# Tuning a nanobody against a putative dehydrogenase

The starting design is a 113-residue nanobody (VHH) that rests its CDR2 loop and neighbouring framework against an acidic helix and the following loop of its target, a putative dehydrogenase from Enterobacteriaceae. The structures and binding effects described here come from prediction rather than measurement.

Target, possibly a single domain: MTLHCAFIGFGKSTTRYHLPYVLNRKDTWHVAHIFRRHAKPEEQAPHYSHIHFTSDLDEVLGDPQVKLVIVCTHADSHFEYAKRALEAGKKCAG

Starting nanobody: QVQLQESGGGLVQAGGSLRLSCAASGNILASDSIGWYRQAPGKEREFVAAIFSSGYTIYADSVKGRFTISRDNAKNTVYLQMNSLKPEDTAVYYCASAYPIYWGQGTQVTVSS

Folding the sequences together gives this model.
Amino acid sequence: MTLHCAFIGFGKSTTRYHLPYVLNRKDTWHVAHIFRRHAKPEEQAPHYSHIHFTSDLDEVLGDPQVKLVIVCTHADSHFEYAKRALEAGKKCAG
Amino acid sequence: QVQLQESGGGLVQAGGSLRLSCAASGNILASDSIGWYRQAPGKEREFVAAIFSSGYTIYADSVKGRFTISRDNAKNTVYLQMNSLKPEDTAVYYCASAYPIYWGQGTQVTVSS
């Protein structure tokens, strides 16, 4: 059974280190959403076509299928995003 | 407090259609999504579909392509259009807000083979 996860942050930590690792584990994880404040051209890459990119964090945290949220933002916002994910009942990594 | 009332359930033949309604009352300012869940006898309640205030929708895999969720903000009502119904869709269907969670009373859907 594949578990749903989501990312908060779409910078280098996400694209170079965390996301490729999770996408190589598709028998375990499905990446449902990536939250970022502003859209980036990299989102249009074909290997991301199944991922919902959003600037509305409630679309991520309000998805009951998402069990794990991976926070990959700069340190100044990391704690608040992790706190919100835990308050929404998600497991949190990052 | 949000109060949710489901309607539109009933008995239908396999392959048929039903439209469920979820009328919301009270203050729903804290809810970013309203969704549908279902519970078959002897099973845990499972997610079916949700719609966000932005119009973004999500569906469980088992209903994608057959069910459509929509909302009418003027009537403060969310709809679940259920097409191509199967006996496996037989359940009590609940609407619910998310965060804080408020549950409706449920409406029975029975799909005969």

Numbering is sequential along each chain and follows no antibody scheme. In CDR2, Phe52 lies against target Glu59 and Gly62, Ser54 hydrogen-bonds to target Glu59, and Ile58 meets target Asp63. Binder Tyr56 rests against target His33, His52 and Glu59, with a hydrogen bond to His52. Framework Tyr37 and Phe47 cover target Pro64, with Phe47 also reaching target Gln65, while CDR1 places Asp32 beside target Asp58.

Every mutation is in the nanobody, and each round is compared with the parent sequence, meaning the best design so far.

## Round 1

The mutations are aspartate 32 to glutamate, serine 33 to alanine, tyrosine 56 to tryptophan and isoleucine 58 to phenylalanine. The old residues meet, respectively, target Asp58, Gly62 (faintly), the His33/His52/Glu59 patch and Asp63.

The variant is predicted to bind far more weakly and is dropped. It has no reliable pose. Larger rings at 56 and 58 may crowd the interface.

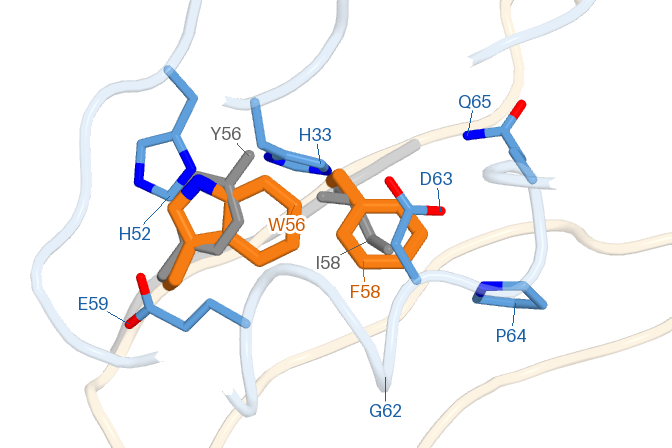
Tyrosine 56 to tryptophan and isoleucine 58 to phenylalanine, overlaid on the parent pose near target His33, His52, Glu59 and Asp63, with old side chains gray, new ones orange and target residues blue. Only one of the repeated predictions is pictured each time, with dashes for its possible hydrogen bonds; the text goes by what most predictions agree on, which may be fewer bonds.

## Round 2

Serine 33 to tyrosine replaces a residue grazing target Gly62, and tyrosine 56 to asparagine replaces the ring against the target histidines.

This pair underperforms badly in silico, leaving the parent sequence in place. No dependable pose emerges. Asparagine can hydrogen-bond, but probably lacks tyrosine's reach and flat surface.

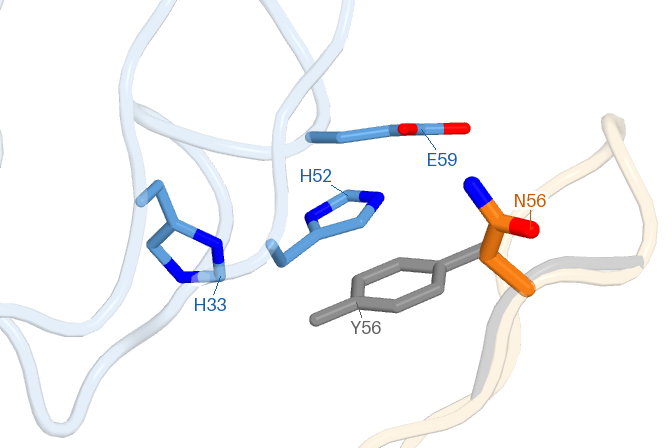
Tyrosine 56 to asparagine, overlaid on the parent pose beside target His33, His52 and Glu59.

## Round 3

This round combines isoleucine 28 to threonine, aspartate 32 to arginine, isoleucine 58 to leucine and, in CDR3, proline 100 to arginine. Only Asp32 and Ile58 have steady partners, target Asp58 and Asp63.

Predicted binding is essentially unchanged, and nothing is kept. Arg32 ends the like-charge pairing without finding a partner, Leu58 still meets target Asp63, and Arg100 brushes target Pro64. Binder Tyr99 gains a hydrogen bond to target Asp58 while Tyr56 loses its bond to target His52, so gains and losses may cancel.

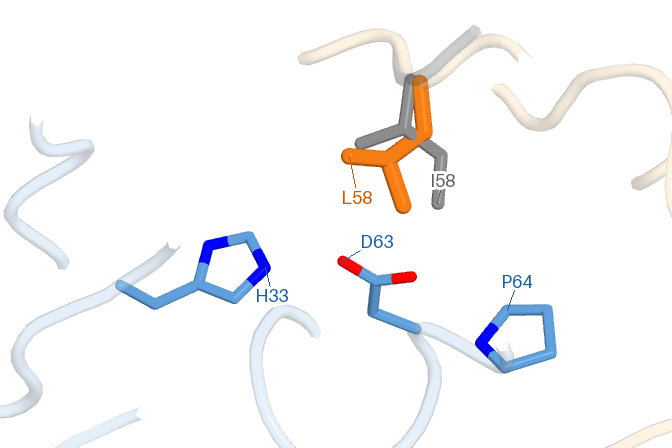
Isoleucine 58 to leucine near target His33, Asp63 and Pro64.

## Round 4

Aspartate 32 to lysine, serine 33 to asparagine and isoleucine 58 to leucine alter residues beside target Asp58, Gly62 and Asp63. Alanine 98 to isoleucine alters a CDR3 residue with no steady partner.

The design is predicted to bind more tightly and becomes the parent sequence. Ile98 now lies against target Gly62, Asn33 grazes target Asp58, Leu58 keeps target Asp63, and Lys32 has no lasting contact. Glycine leaves room for a larger neighbour, so filling that space may help, alongside relief of the charge repulsion.

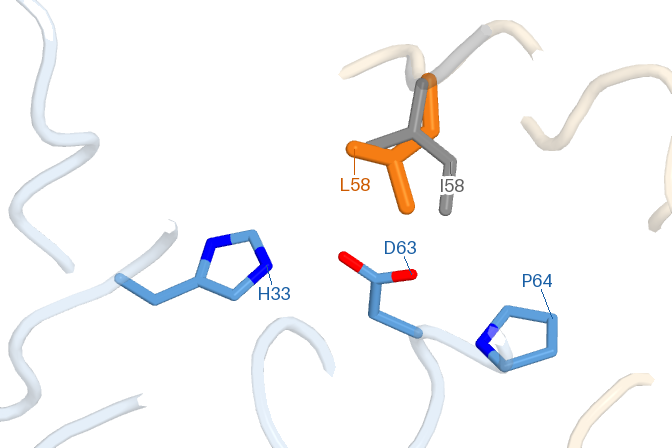
Isoleucine 58 to leucine, with target His33, Asp63 and Pro64.

## Round 5

Serine 54 to proline and tyrosine 56 to threonine change the side chains that hydrogen-bond to target Glu59 and His52.

By the score, the result is far inferior, and it cannot be placed confidently. Proline lacks a hydroxyl and constrains the loop, while threonine is short, so both bonds are plausibly lost.

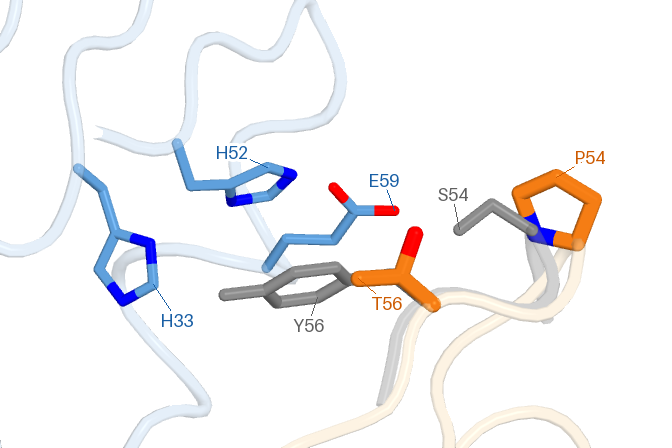
Tyrosine 56 to threonine and serine 54 to proline, overlaid on the parent pose near target His33, His52 and Glu59.

## Round 6

Leucine 29 to arginine changes a CDR1 residue without steady contacts, and tyrosine 99 to phenylalanine changes a CDR3 ring resting on target Ala88.

The pair outperforms the parent sequence in silico and is carried forward. Phe99 touches target Leu61 and Gly62 as well as Ala88, although binder Phe52 and Ile98 ease away from that glycine. Without its hydroxyl, the ring probably settles better into this nonpolar patch. Arg29 could also contribute through long-range attraction.

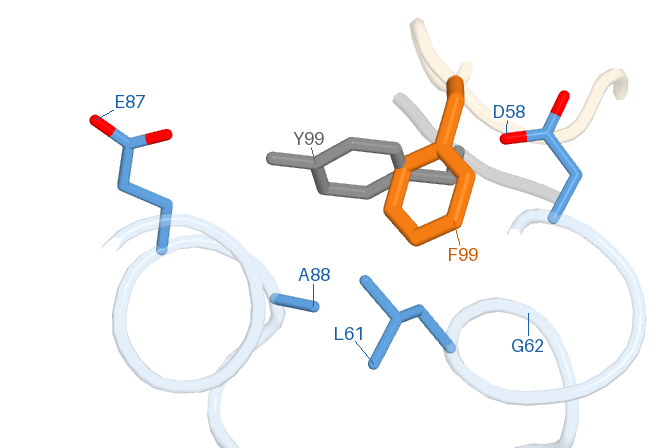
Tyrosine 99 to phenylalanine near target Leu61, Gly62 and Ala88.

## Round 7

Here the mutations are serine 53 to aspartate, tyrosine 56 to glutamate and phenylalanine 99 to serine. Ser53 skims target Asp56, while the rings occupy the target's histidine and nonpolar patches.

Much weaker binding is predicted, with no trustworthy pose. Removing both rings while adding negative charge near an acidic helix is a likely explanation.

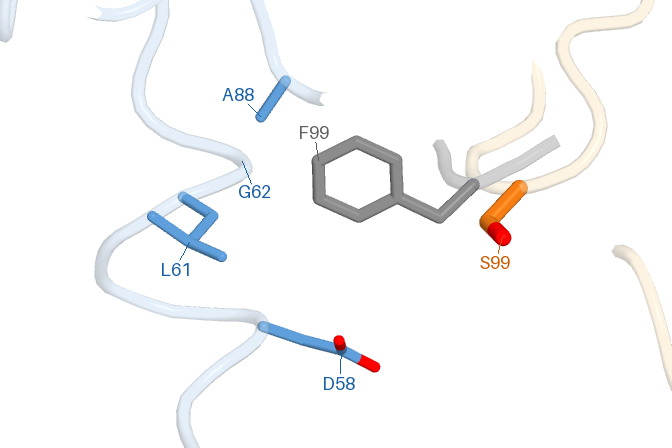
Phenylalanine 99 to serine, overlaid on the parent pose near target Leu61, Gly62 and Ala88.

## Round 8

Asparagine 33 to lysine and tyrosine 59 to arginine change light contacts with target Asp58 and Gln65. They come with serine 54 to glutamate, beside target Glu59, and phenylalanine 99 to glycine, on the nonpolar patch.

The variant underperforms heavily in silico, and its placement is uncertain. Glu54 may repel target Glu59, and glycine offers nothing in place of the ring.

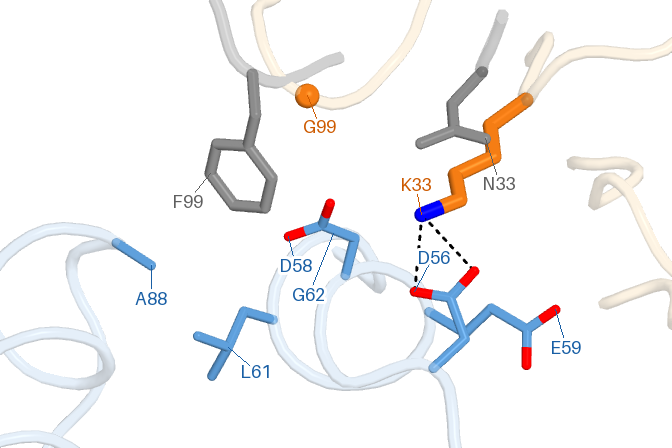
Phenylalanine 99 to glycine and asparagine 33 to lysine near target Asp58, Leu61, Gly62 and Ala88.

## Round 9

Tyrosine 56 to alanine and tyrosine 59 to glutamate replace CDR2 rings, the first against the target histidines and the second just reaching target Gln65.

This design is far inferior by the score and lacks a convincing pose. Tyr56 has much more contact to lose, making it the likelier cause, though the added acid may matter too.

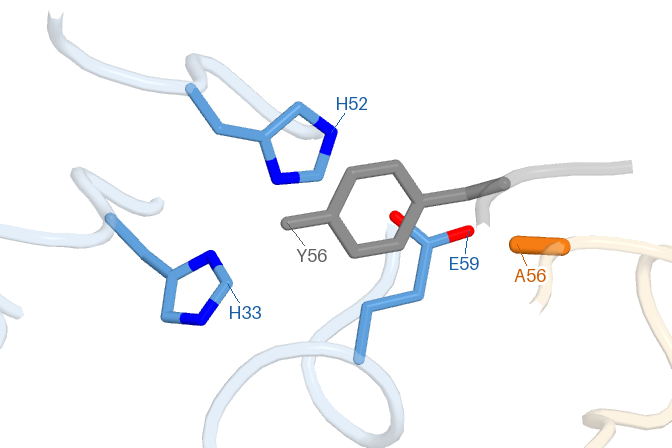
Tyrosine 56 to alanine beside target His33, His52 and Glu59.

## Round 10

Tyrosine 56 to serine, leucine 58 to valine, tyrosine 59 to histidine and phenylalanine 99 to proline come together. The old residues meet the target's histidine patch, Asp63, Gln65 (lightly) and nonpolar patch.

The variant is predicted to bind much more weakly. Its contacts cannot be read reliably, but shrinking all these side chains presumably removes too much buried surface.

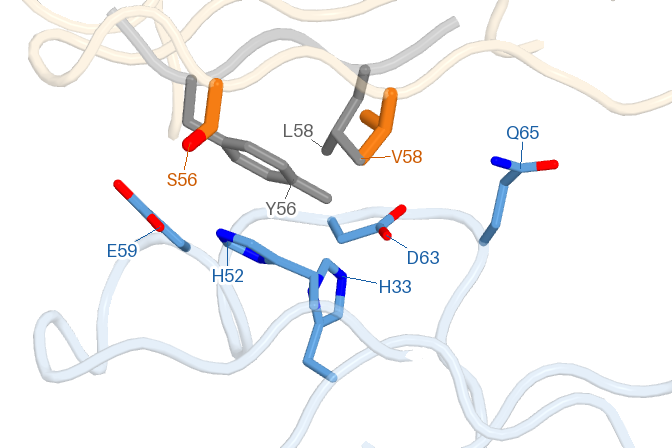
Tyrosine 56 to serine and leucine 58 to valine near target His33, His52, Glu59 and Asp63.

## Round 11

Phenylalanine 52 to histidine, serine 54 to lysine and tyrosine 56 to asparagine all change neighbours of target Glu59. Phe52 also touches target Asp58, and Tyr56 the histidines.

In silico, the combination underperforms severely and finds no credible pose. Any attraction from the lysine apparently cannot replace the original aromatic contacts and hydrogen bonds.

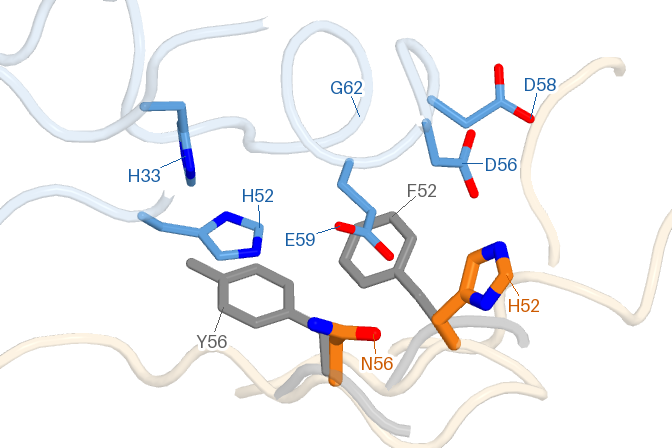
Tyrosine 56 to asparagine and phenylalanine 52 to histidine, overlaid on the parent pose near target His33, His52, Asp58 and Glu59.

## Round 12

Phenylalanine 52 to tyrosine changes the ring on target Asp58 and Glu59, and serine 53 to phenylalanine changes a faint contact with target Asp56. Isoleucine 98 to alanine and phenylalanine 99 to tyrosine restore the original CDR3 near target Gly62.

Binding is predicted to be weaker, so the parent sequence stays. Tyr52 hydrogen-bonds to the backbone of target Glu59 and Asp63, and Asn33 to that of target Gly62. However, Tyr99 meets target Asp58, Leu61 and Gly62 without Ala88, Phe53 has no steady partner, and Tyr56 leaves target Glu59. The new bonds seemingly do not repay the disturbed packing.

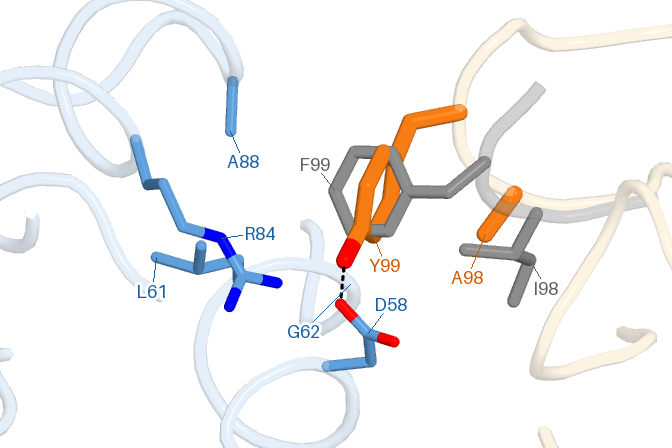
Phenylalanine 99 to tyrosine and isoleucine 98 to alanine near target Asp58, Leu61, Gly62 and Ala88.

## Round 13

CDR1 receives isoleucine 28 to threonine, arginine 29 to serine, alanine 30 to leucine and lysine 32 to arginine. Only Lys32 reaches the target, brushing its Asp58.

The variant is about level by the score and is not adopted. Arg32 makes the same faint contact, and the others remain unengaged. Arg29 thus looks dispensable, which hints that Phe99 matters more in round 6.

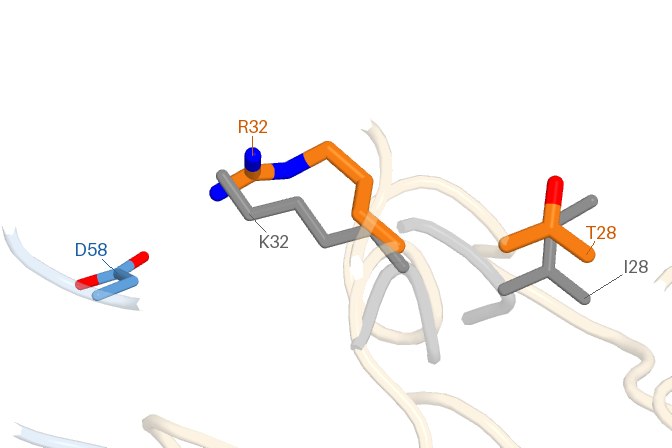
Lysine 32 to arginine and isoleucine 28 to threonine, with target Asp58.

## Round 14

The mutations are serine 54 to aspartate, tyrosine 56 to phenylalanine, tyrosine 59 to lysine and phenylalanine 99 to glutamate. The old residues face the target's Glu59, histidine patch, Gln65 and nonpolar patch, respectively.

Predicted binding falls sharply, and no pose is dependable. Phe56 cannot make tyrosine's hydrogen bond, and the new carboxylates probably suit neither the acidic helix nor the nonpolar patch.

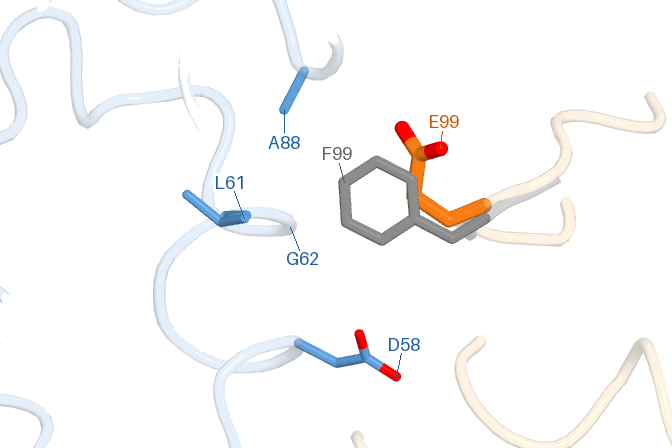
Phenylalanine 99 to glutamate, overlaid on the parent pose near target Asp58, Leu61, Gly62 and Ala88.

## Round 15

Isoleucine 34 to methionine in CDR1 joins proline 100 to arginine and isoleucine 101 to glutamate in CDR3. None of the old residues touches the target consistently.

The result is superior by the score and becomes the parent sequence. Arg100 grazes target Pro64, Met34 and Glu101 make no steady contact, and Ile98 settles back against target Gly62. A subtle shift in CDR3 is possible, but the contacts do not clearly explain the gain.

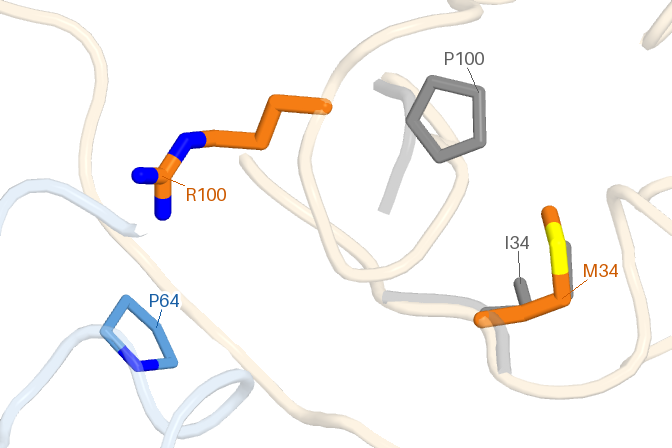
Proline 100 to arginine and isoleucine 34 to methionine, with target Pro64 and the old binder overlaid on the new pose.

## Round 16

Alanine 30 to leucine in CDR1 and threonine 57 to glutamate in CDR2 change residues without steady target partners.

The pair is predicted to bind more weakly and is discarded. Neither new residue engages the target, so contacts offer no explanation. Since Leu30 appears tolerated in round 13, suspicion falls on the added negative charge.

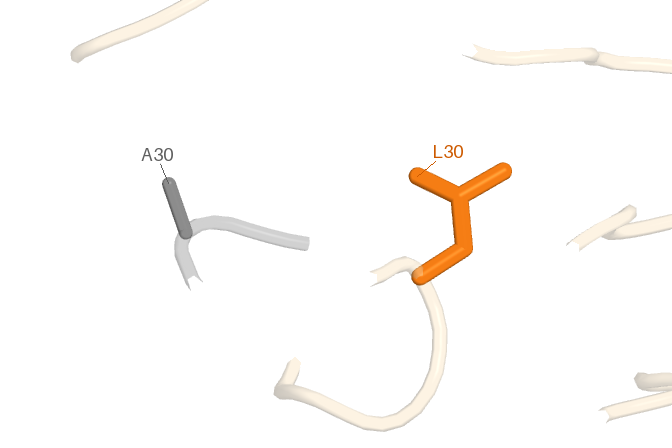
Alanine 30 to leucine, with the old binder overlaid on the new pose and no target residue near enough to draw.

## Round 17

Phenylalanine 52 to tyrosine changes the ring against target Asp58 and Glu59, while leucine 58 to arginine changes the neighbour of target Asp63.

The design underperforms by a wide margin in silico. Yet Arg58 forms a salt bridge with target Asp63 and a hydrogen bond to target His4, and Tyr52 bonds to the backbone of target Glu59. Meanwhile, Tyr56 loses its bond to target His52 and its contact with Glu59. As in round 12, new polar contacts may come at Tyr56's expense.

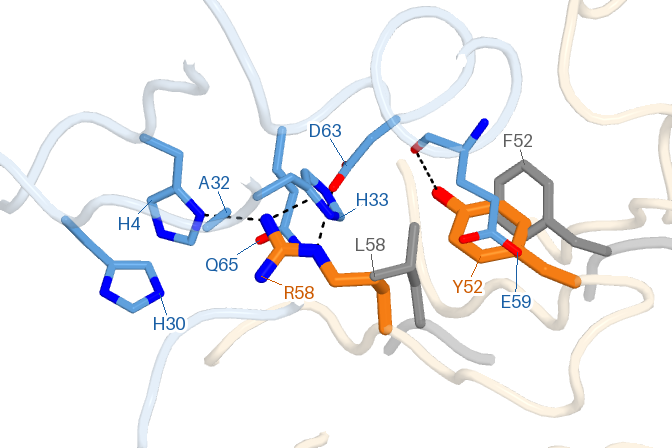
Leucine 58 to arginine and phenylalanine 52 to tyrosine near target His4, Glu59, Asp63 and Gln65.

## Round 18

Tyrosine 56 to leucine and leucine 58 to histidine change the residues on the target's histidine patch and Asp63.

Far weaker binding is predicted. His58 hydrogen-bonds to target Asp63 and Phe52 regains target Gly62, but Leu56 retains only target Glu59. Losing the histidine contacts probably outweighs those additions.

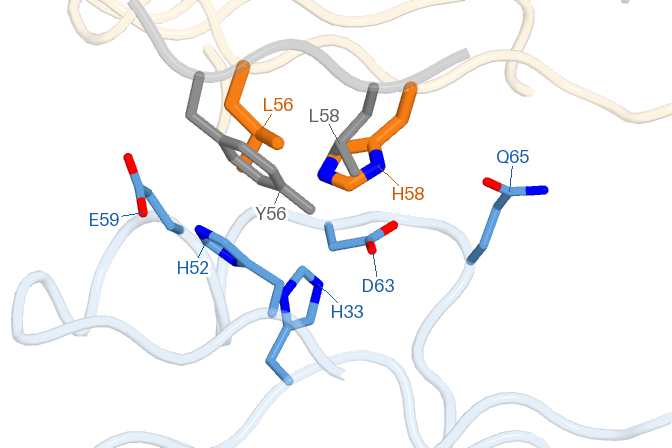
Tyrosine 56 to leucine and leucine 58 to histidine near target His33, His52, Glu59 and Asp63.

## Round 19

Tyrosine 56 to leucine comes with leucine 58 to isoleucine, isoleucine 98 to tyrosine and arginine 100 to glutamine. The old residues meet the target's histidine patch, Asp63, Gly62 and, faintly, Pro64.

By the score, this variant is far inferior. Ile58 keeps target Asp63, Tyr98 bonds to the backbone of target Gly62, and Gln100 has no steady partner. Leu56 reaches target His52 and Glu59 but lacks the His33 contact and the hydrogen bond, a likely source of the loss.

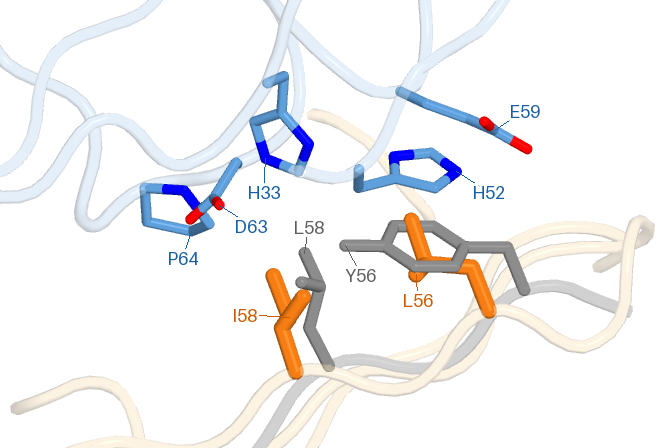
Tyrosine 56 to leucine and leucine 58 to isoleucine near target His33, His52, Glu59 and Asp63.

## The resulting design

The best design comes from round 15 and carries the mutations of rounds 4, 6 and 15. It is predicted to bind far more tightly than the start, with a confidently modelled interface.

Final nanobody: QVQLQESGGGLVQAGGSLRLSCAASGNIRASKNMGWYRQAPGKEREFVAAIFSSGYTLYADSVKGRFTISRDNAKNTVYLQMNSLKPEDTAVYYCASIFREYWGQGTQVTVSS

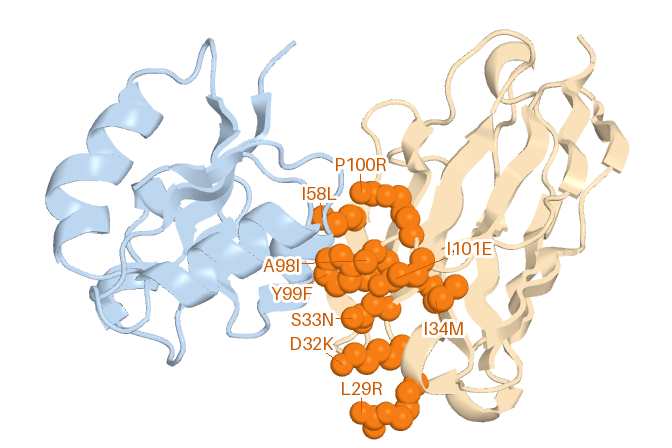
The final complex, with the target pale blue, the binder pale orange and side chains that differ from the start as orange spheres.

## What this target wants

The predictions favor tyrosine at binder position 56, spanning target His33, His52 and Glu59 and hydrogen-bonding to His52. Every variant replacing it fares far worse, although each carries other mutations too. Around it, they favor a small hydrogen-bond donor, Ser54, for target Glu59, and nonpolar side chains elsewhere: Phe52 against target Asp58 and Glu59, Leu58 against target Asp63, and Phe47 over target Pro64 and Gln65.

In CDR3, the preferred residues are hydrophobic, with Ile98 over target Gly62 and Phe99 against target Asp58, Leu61 and Gly62. Binder positions 28 to 30 appear more forgiving.

The predictions argue against acidic residues facing the acidic helix, small or charged replacements for Phe99, and extra hydrogen bonds or salt bridges that cost Tyr56 its contacts.